# Mutating a minibinder against a Maritalea attachment protein

The target was the protein required for attachment to host cells, from Maritalea, or possibly one domain of it.

Target sequence: MKPIITWLLVANGTEAKVYENTGPNKGLTPLSDHEHAREALKTGDIVANDRGRTFPSAGEGRSAMEQQTDPDDVEHQKFSREVAEHMNKAAQEKKFDRLIIAAPPQSLGEMRKHFNKHLEEKLHDDVPKDLTNIATADLPSYFKNMVVF

Starting minibinder: MKYLRVRIYDPDGEYDVKYVPLYEDGTVSEIEYRGLSITAEYVEEEERDYFRVRVRDLNYGDKLISQTALLADSDREVEVYDFDGKLVAEMRVQ

This is the structural model for those sequences.
């Protein structure tokens, strides 16, 4: 029987870390090739060709540049979108069977806007907490009520 | 019989409490309230069984805003946030 591969995404508005678990009591292994920081994802974010300008729906055909309130919020939103897009690809490529996400509410909300159905089908649980500063060895205790790492 | 106790907030911070029955026979429970769809489904897995609880925002294309795997004996309090990061519901097994 094949082991269930669980990925844990731990993120906030500026960094994302991915860990892999291959079965009960096997712990978590950082996947360093999936670790993202704003600078790295900024280079990889080509403003994907399927993301053109929002079509204005105003009846007069006027176009307004949508401006987010705070420049830091815009960068955090862009980072969260990019993380979601990378995770969508990993889900479509069947790199994991289950996904658990830990991120603060704003990052979670922004990422969820961009999840595709491949990723949504694999969602197991989410936790609205920023755990990016928690050491790998300490992370399992935050999820003991949902998964045995 | 266990229930999912759901506290659902309005924009002013007031709340209503709703109860969603948790069936183990394959019946999917659902309520719709204040623009939220909340479903609960029993899932059998080798590691352990759980209730798959999903919350969708009916005012945002029915997109998923919460996915949790709640054990039947869980004491977990689940906070549900909308796409803007605002708390909209809290859930627990009762």
């Amino acid at each position: 029987m094949k082991p269930i591969i669980t990925w844990l995404l731990v993120a906030n508005g500026t960094e994302a870390k991915v860990y892999e678990n291959t079965g009960p009591n096997k712990g978590l292994t950082p996947l360093s090739d999936h670790e993202h920081a704003r600078e790295a994802l900024k280079t990889g974010d080509i403003v994907a060709n399927d993301r053109g300008r929002t079509f204005p729906s105003a009846g007069e055909g006027r176009s307004a540049m949508e401006q987010q309130t705070d420049p830091d919020d815009v960068e955090h939103q862009k980072f969260s979108r990019e993380v979601a897009e990378h995770m969508n690809k990993a889900a479509q490529e069947k790199k994991f069977d289950r996904l658990i996400i830990a991120a603060p509410p704003q990052s979670l909300g922004e990422m969820r806007k961009h999840f595709n159905k491949h990723l949504e089908e694999k969602l197991h649980d989410d936790v609205p907490k920023d755990l990016t500063n928690i050491a790998t060895a300490d992370l399992p205790s935050y999820f003991k009520n949902m998964v045995v790492f | 019989m266990k229930y999912l106790r759901v506290r659902i907030y309005d924009p002013d911070g007031e709340y209503d409490v709703k109860y969603v029955p948790l069936y183990e026979d394959g019946t999917v429970s659902e309520i719709e309230y204040r623009g939220l769809s909340i479903t609960a489904e029993y899932v059998e897995e080798e590691e352990r069984d759980y209730f798959r609880v999903r919350v969708r925002d009916l005012n945002y294309g029915d997109k998923l805003i919460s996915q949790t795997a709640l054990l039947a004996d869980s004491d977990r309090e689940v906070e549900v946030y909308d796409f803007d990061g605002k708390l909209v519901a809290e859930m627990r097994v009762q």

Nothing was measured in the lab: every structure and outcome was a computational prediction.

## Round 1: A69S

A69S was expected to leave the complex about as stable as before. Binder A69, in strand 6, lay against target H124 and hydrogen-bonded through its backbone to D125. Serine kept both contacts and added a hydrogen bond to the H124 backbone, but binder T68 lost its packing against D125, perhaps offsetting the gain. The starting design remained the parent sequence.

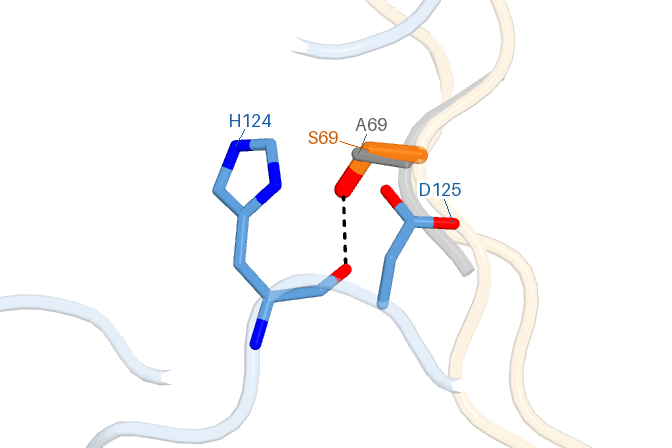
A69S beside target H124 and D125, with the old side chain gray, the new one orange and target residues blue. These views use one predicted model apiece and draw its polar contacts as dashes; the discussion ignores those that don't recur across predictions.

## Round 2: F83Y

With F83Y introduced, the predicted verdict was impaired binding. Binder F83 reached from a loop onto target helix residues R112 and K113, and tyrosine touched G109 as well. Elsewhere, binder Q67 traded packing against target H124 for a hydrogen bond to the L123 backbone. These contacts did not clearly explain the decline, and the mutation was dropped.

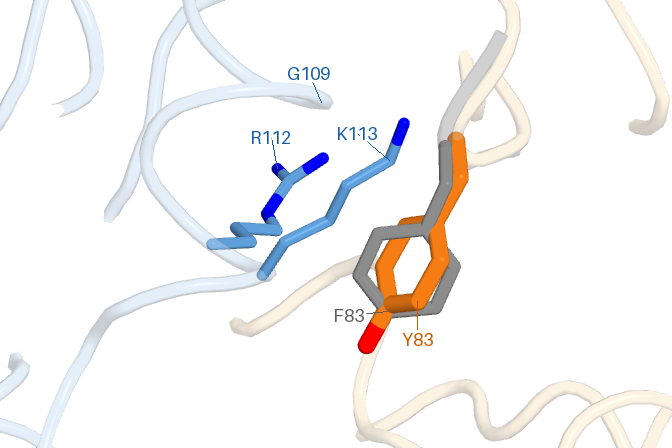
F83Y with target G109, R112 and K113.

## Round 3: Y60F+A69L+F83Y

The Y60F+A69L+F83Y variant's predicted grip was far looser than before. In the parent sequence, loop residue Y60 only grazed target K113, while A69 and F83 made firmer contacts. The variant could not be placed reliably on the target, leaving no new contacts to interpret and no way to apportion blame. It was discarded.

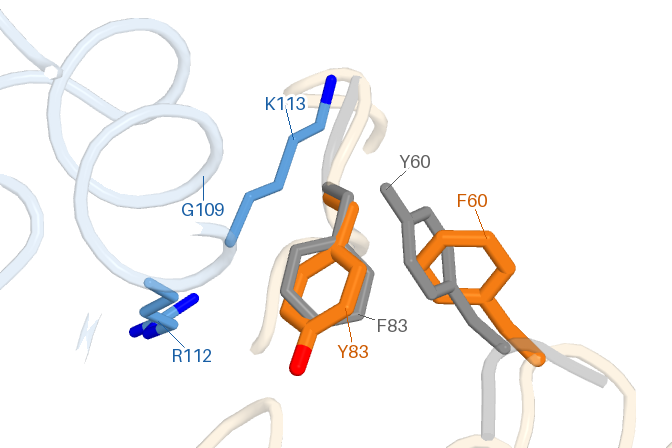
F83Y and Y60F with target G109, R112 and K113.

## Round 4: K63W

Honestly, the K63W mutant looked like a large step backward in the prediction. Binder K63, in strand 6, had rested against target K113, but with tryptophan no trustworthy binding arrangement emerged. A rigid, bulky ring may not have fitted where a flexible lysine did. Lysine stayed.

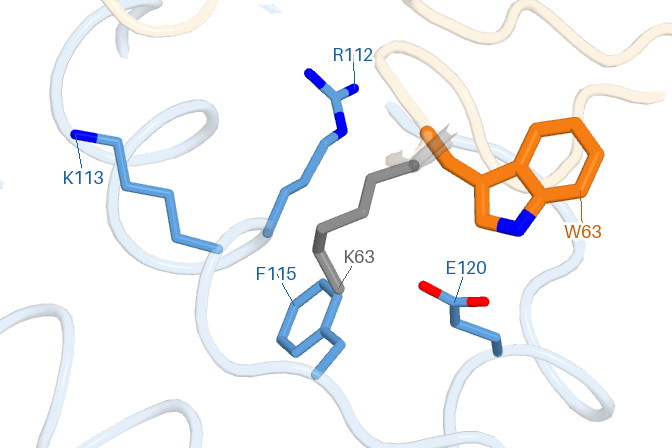
K63W laid onto the parent's pose, with target R112, K113, F115 and E120.

## Round 5: Y60N+S66E+L71A

Y60N+S66E+L71A was expected to weaken the complex severely. All three binder positions had made only glancing contact: Y60 with target K113, S66 in strand 6 with R112 and D126, and loop residue L71 with N145. Glutamate near D126 might have been repelled, but the variant's placement was uncertain and no mutation was isolated. None was kept.

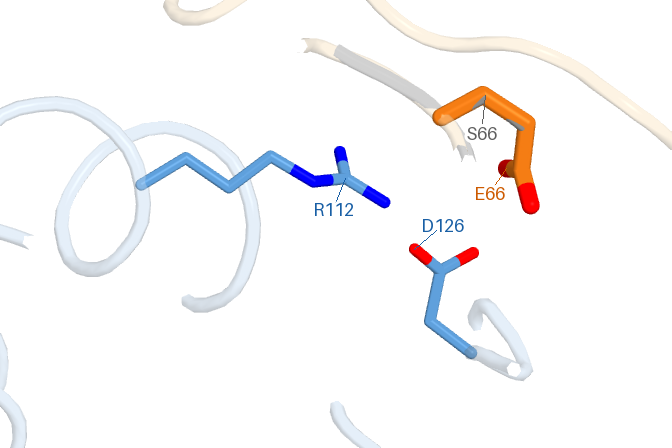
S66E laid onto the parent's pose, with target R112 and D126.

## Round 6: Q67T

With Q67T, the computed verdict for binding was improvement. Like glutamine, threonine sat against target L123 and H124 and paired backbone to backbone with D126, although another hydrogen bond to D126 disappeared. The gains came nearby, as hydrogen bonds to the target backbone: from binder R54 to E120 and L123, and from binder K63 to F115.

Threonine is beta-branched and favors strands, so it may have steadied strand 6 against the target's strand, while its shorter reach let neighbors approach. Q67T entered the parent sequence.

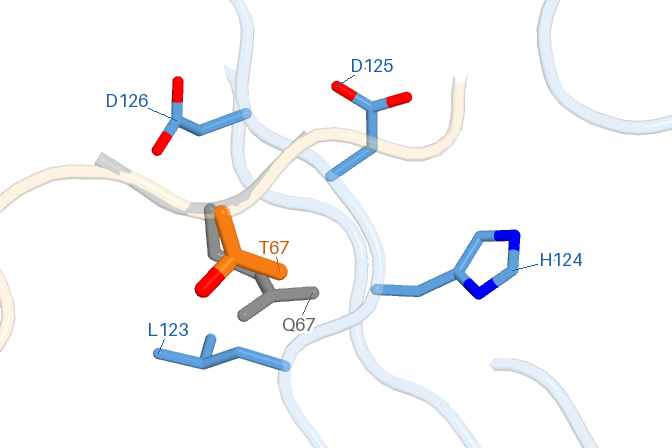
Q67T with target L123, H124, D125 and D126.

## Round 7: F83Q

The F83Q variant's modelled grip was looser than the parent's. Where phenylalanine had covered target R112 and K113, glutamine merely brushed G109, E110 and K113. Binder K63 also lost its bond to target F115, though binder D75 gained one to N145. The nonpolar ring probably suited the aliphatic stems of arginine and lysine better than an amide did. F83 was retained.

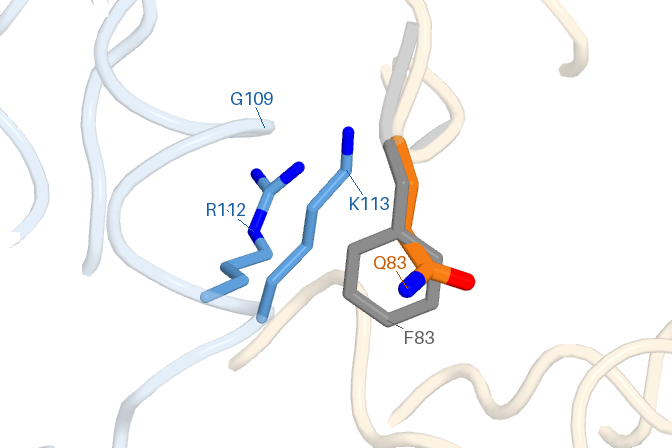
F83Q with target G109, R112 and K113.

## Round 8: R56Y+T67S+F83Y

Frankly, the R56Y+T67S+F83Y mutant looked like a wash in the prediction. Binder position 56, in strand 5, lost its faint contact with target E120. S67 hydrogen-bonded to the target's L123 backbone but gave up the H124 packing and D126 pairing. Y83 again reached G109, while binder K63 let go of K113 and F115. The contacts did not explain why these losses were tolerated, particularly as F83Y alone had hurt earlier. The parent sequence stood.

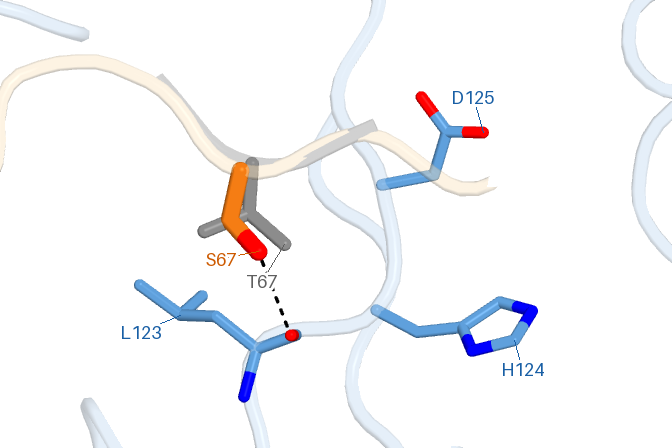
T67S with target L123, H124 and D125.

## Round 9: I65L+T67E+T68S

I65L+T67E+T68S was expected to destabilize the complex greatly. All three lay in binder strand 6, where I65 had skimmed target R112 and D126, T67 had paired with D126, and T68 had leaned on D125. No dependable arrangement was found for the variant. A glutamate near two target aspartates was a plausible culprit, though untested alone. The set was rejected.

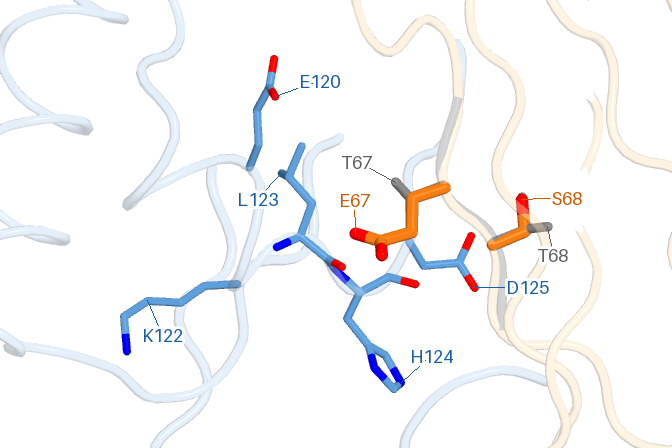
T67E and T68S laid onto the parent's pose, with target E120, K122, L123, H124 and D125.

## Round 10: E46R

Once E46R was introduced, the predicted verdict was stronger binding. Binder E46, in a loop, had touched only target M1. Arginine kept that contact, extended onto I4 and hydrogen-bonded to the K2 backbone. Its length and hydrogen-bond donors likely suited the target's N-terminal segment. E46R joined Q67T in the parent sequence.

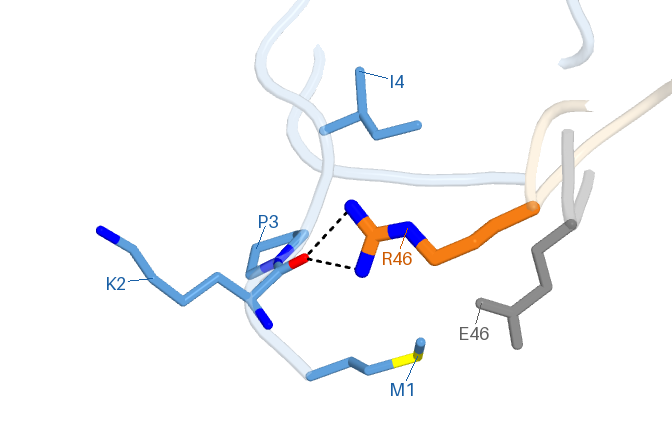
E46R with target M1, K2, P3 and I4.

## Round 11: R46D

The R46D variant's computed hold on the target was looser than before. Aspartate retained only the contact with target M1, losing I4 and K2, so it resembled the original glutamate. That supported the idea that this position benefited from reach and a donor group, and arginine stayed.

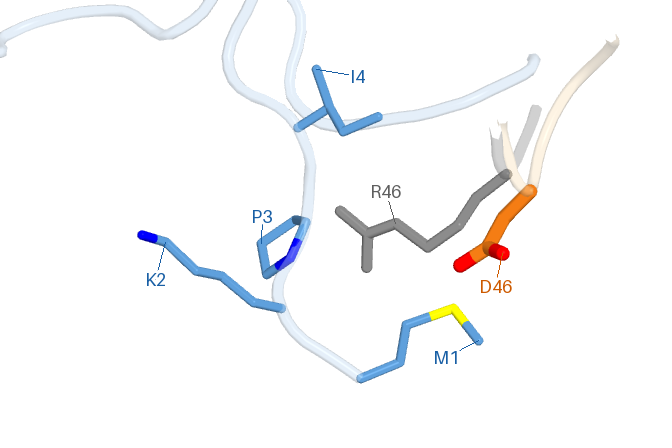
R46D with target M1, K2, P3 and I4.

## Round 12: K63Q+L64M+R76K

As modelled, the K63Q+L64M+R76K mutant looked like a major setback. By then binder K63 lay against target K113, bonded to the F115 backbone and formed a salt bridge with E120; glutamine only grazed K113. M64 met E120 much as leucine had. In a binder loop, K76 preserved arginine's salt bridge with target D125 but lost M146, while binder T68 gained a hydrogen bond to D125. The losses at 63 seemed the likeliest cause, but the other mutations could have contributed. All were dropped.

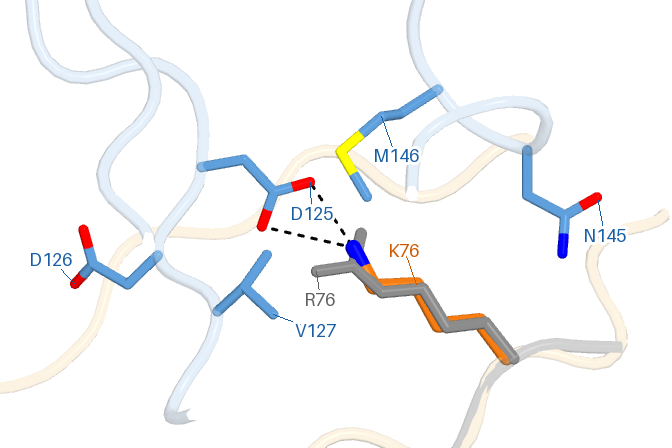
R76K with target D125, D126, V127, N145 and M146.

## Round 13: A69V

A69V was expected to leave the strength of the complex essentially unchanged. Valine kept the packing against target H124 and the bond to D125, and it reached M146, but lost the backbone pairing that alanine by then made with H124. Extra nonpolar contact may have balanced that loss. The mutation was not carried forward.

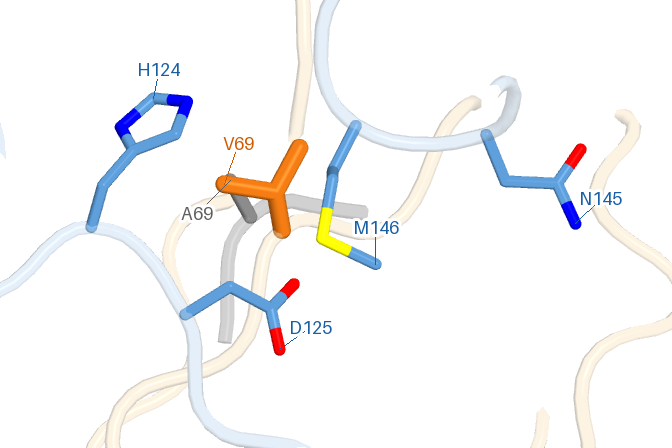
A69V with target H124, D125, N145 and M146.

## Round 14: G85L

With G85L in place, the predicted verdict was severe impairment. Binder G85, in a loop, had scarcely met target P105 and Q106. Leucine packed against both, and binder E45 gained packing against target R98, so the contacts did not explain the result. The loop may have needed a backbone conformation that glycine adopts more easily. Glycine was kept.

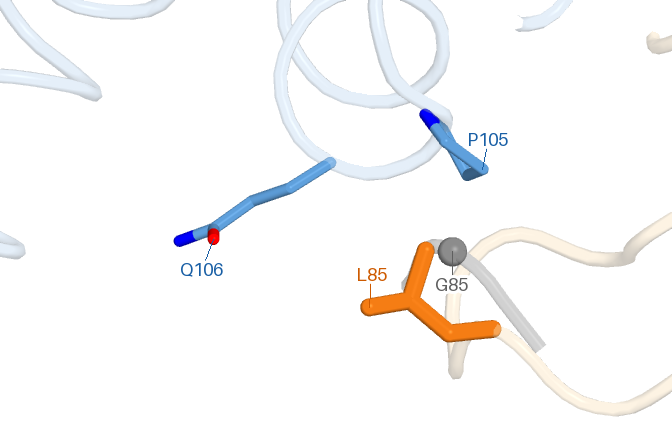
G85L with target P105 and Q106.

## Round 15: T68S+A69S+R92K

The T68S+A69S+R92K variant's predicted grip was tighter than before. Binder S69 replaced alanine's backbone pairing with hydrogen bonds to both the backbone and side chain of target H124, and still bonded to D125. Position 68 remained in marginal contact, position 92 in strand 8 made no consistent contact either way, and binder Y50 lost its packing against H124.

The serine bonds offered a tempting explanation, but A69S alone had been neutral in the starting design, so the credit belonged to the set. All three were adopted.

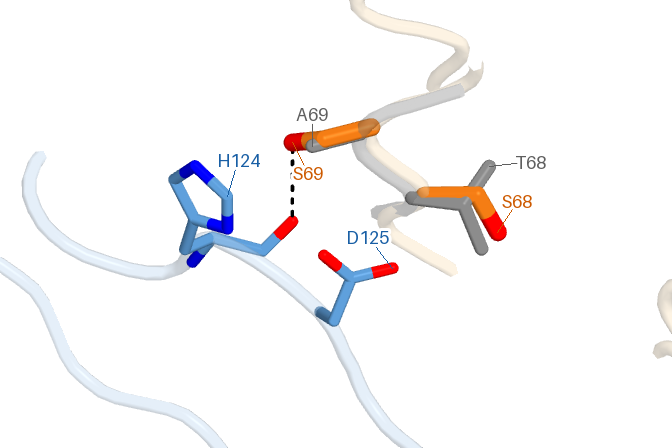
A69S and T68S with target H124 and D125.

## E46R+Q67T+T68S+A69S+R92K: what the target favored

The best design carried E46R+Q67T+T68S+A69S+R92K. It was predicted to bind far better than the start, with a confidently modelled interface.

Final sequence: MKYLRVRIYDPDGEYDVKYVPLYEDGTVSEIEYRGLSITAEYVEERERDYFRVRVRDLNYGDKLISTSSLLADSDREVEVYDFDGKLVAEMKVQ

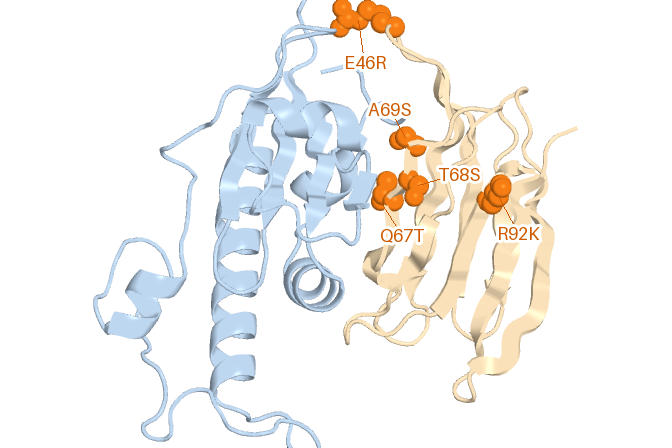
The final complex, with the target pale blue, the binder pale orange and side chains that differ from the start as orange spheres.

The predictions favored binder strand 6 running along target L123 to D126, with compact side chains: threonine at 67 and, within the adopted set, serines at 68 and 69. Long basic binder residues surrounded this pairing, with R46 at the target's N-terminus, R54 and K63 near E120, and R76 at D125 and M146. Binder E45 and E47 answered target R98, while the rings of Y81 and F83 covered P105/P128 and R112/K113 respectively. Of these, positions 45, 47, 54 and 81 were never varied.

The predictions argued against acidic residues at binder position 46, tryptophan at 63, tyrosine or glutamine alone at 83, and leucine at 85. Combinations that put glutamate into strand 6, or replaced both K63 and R76, also fared badly.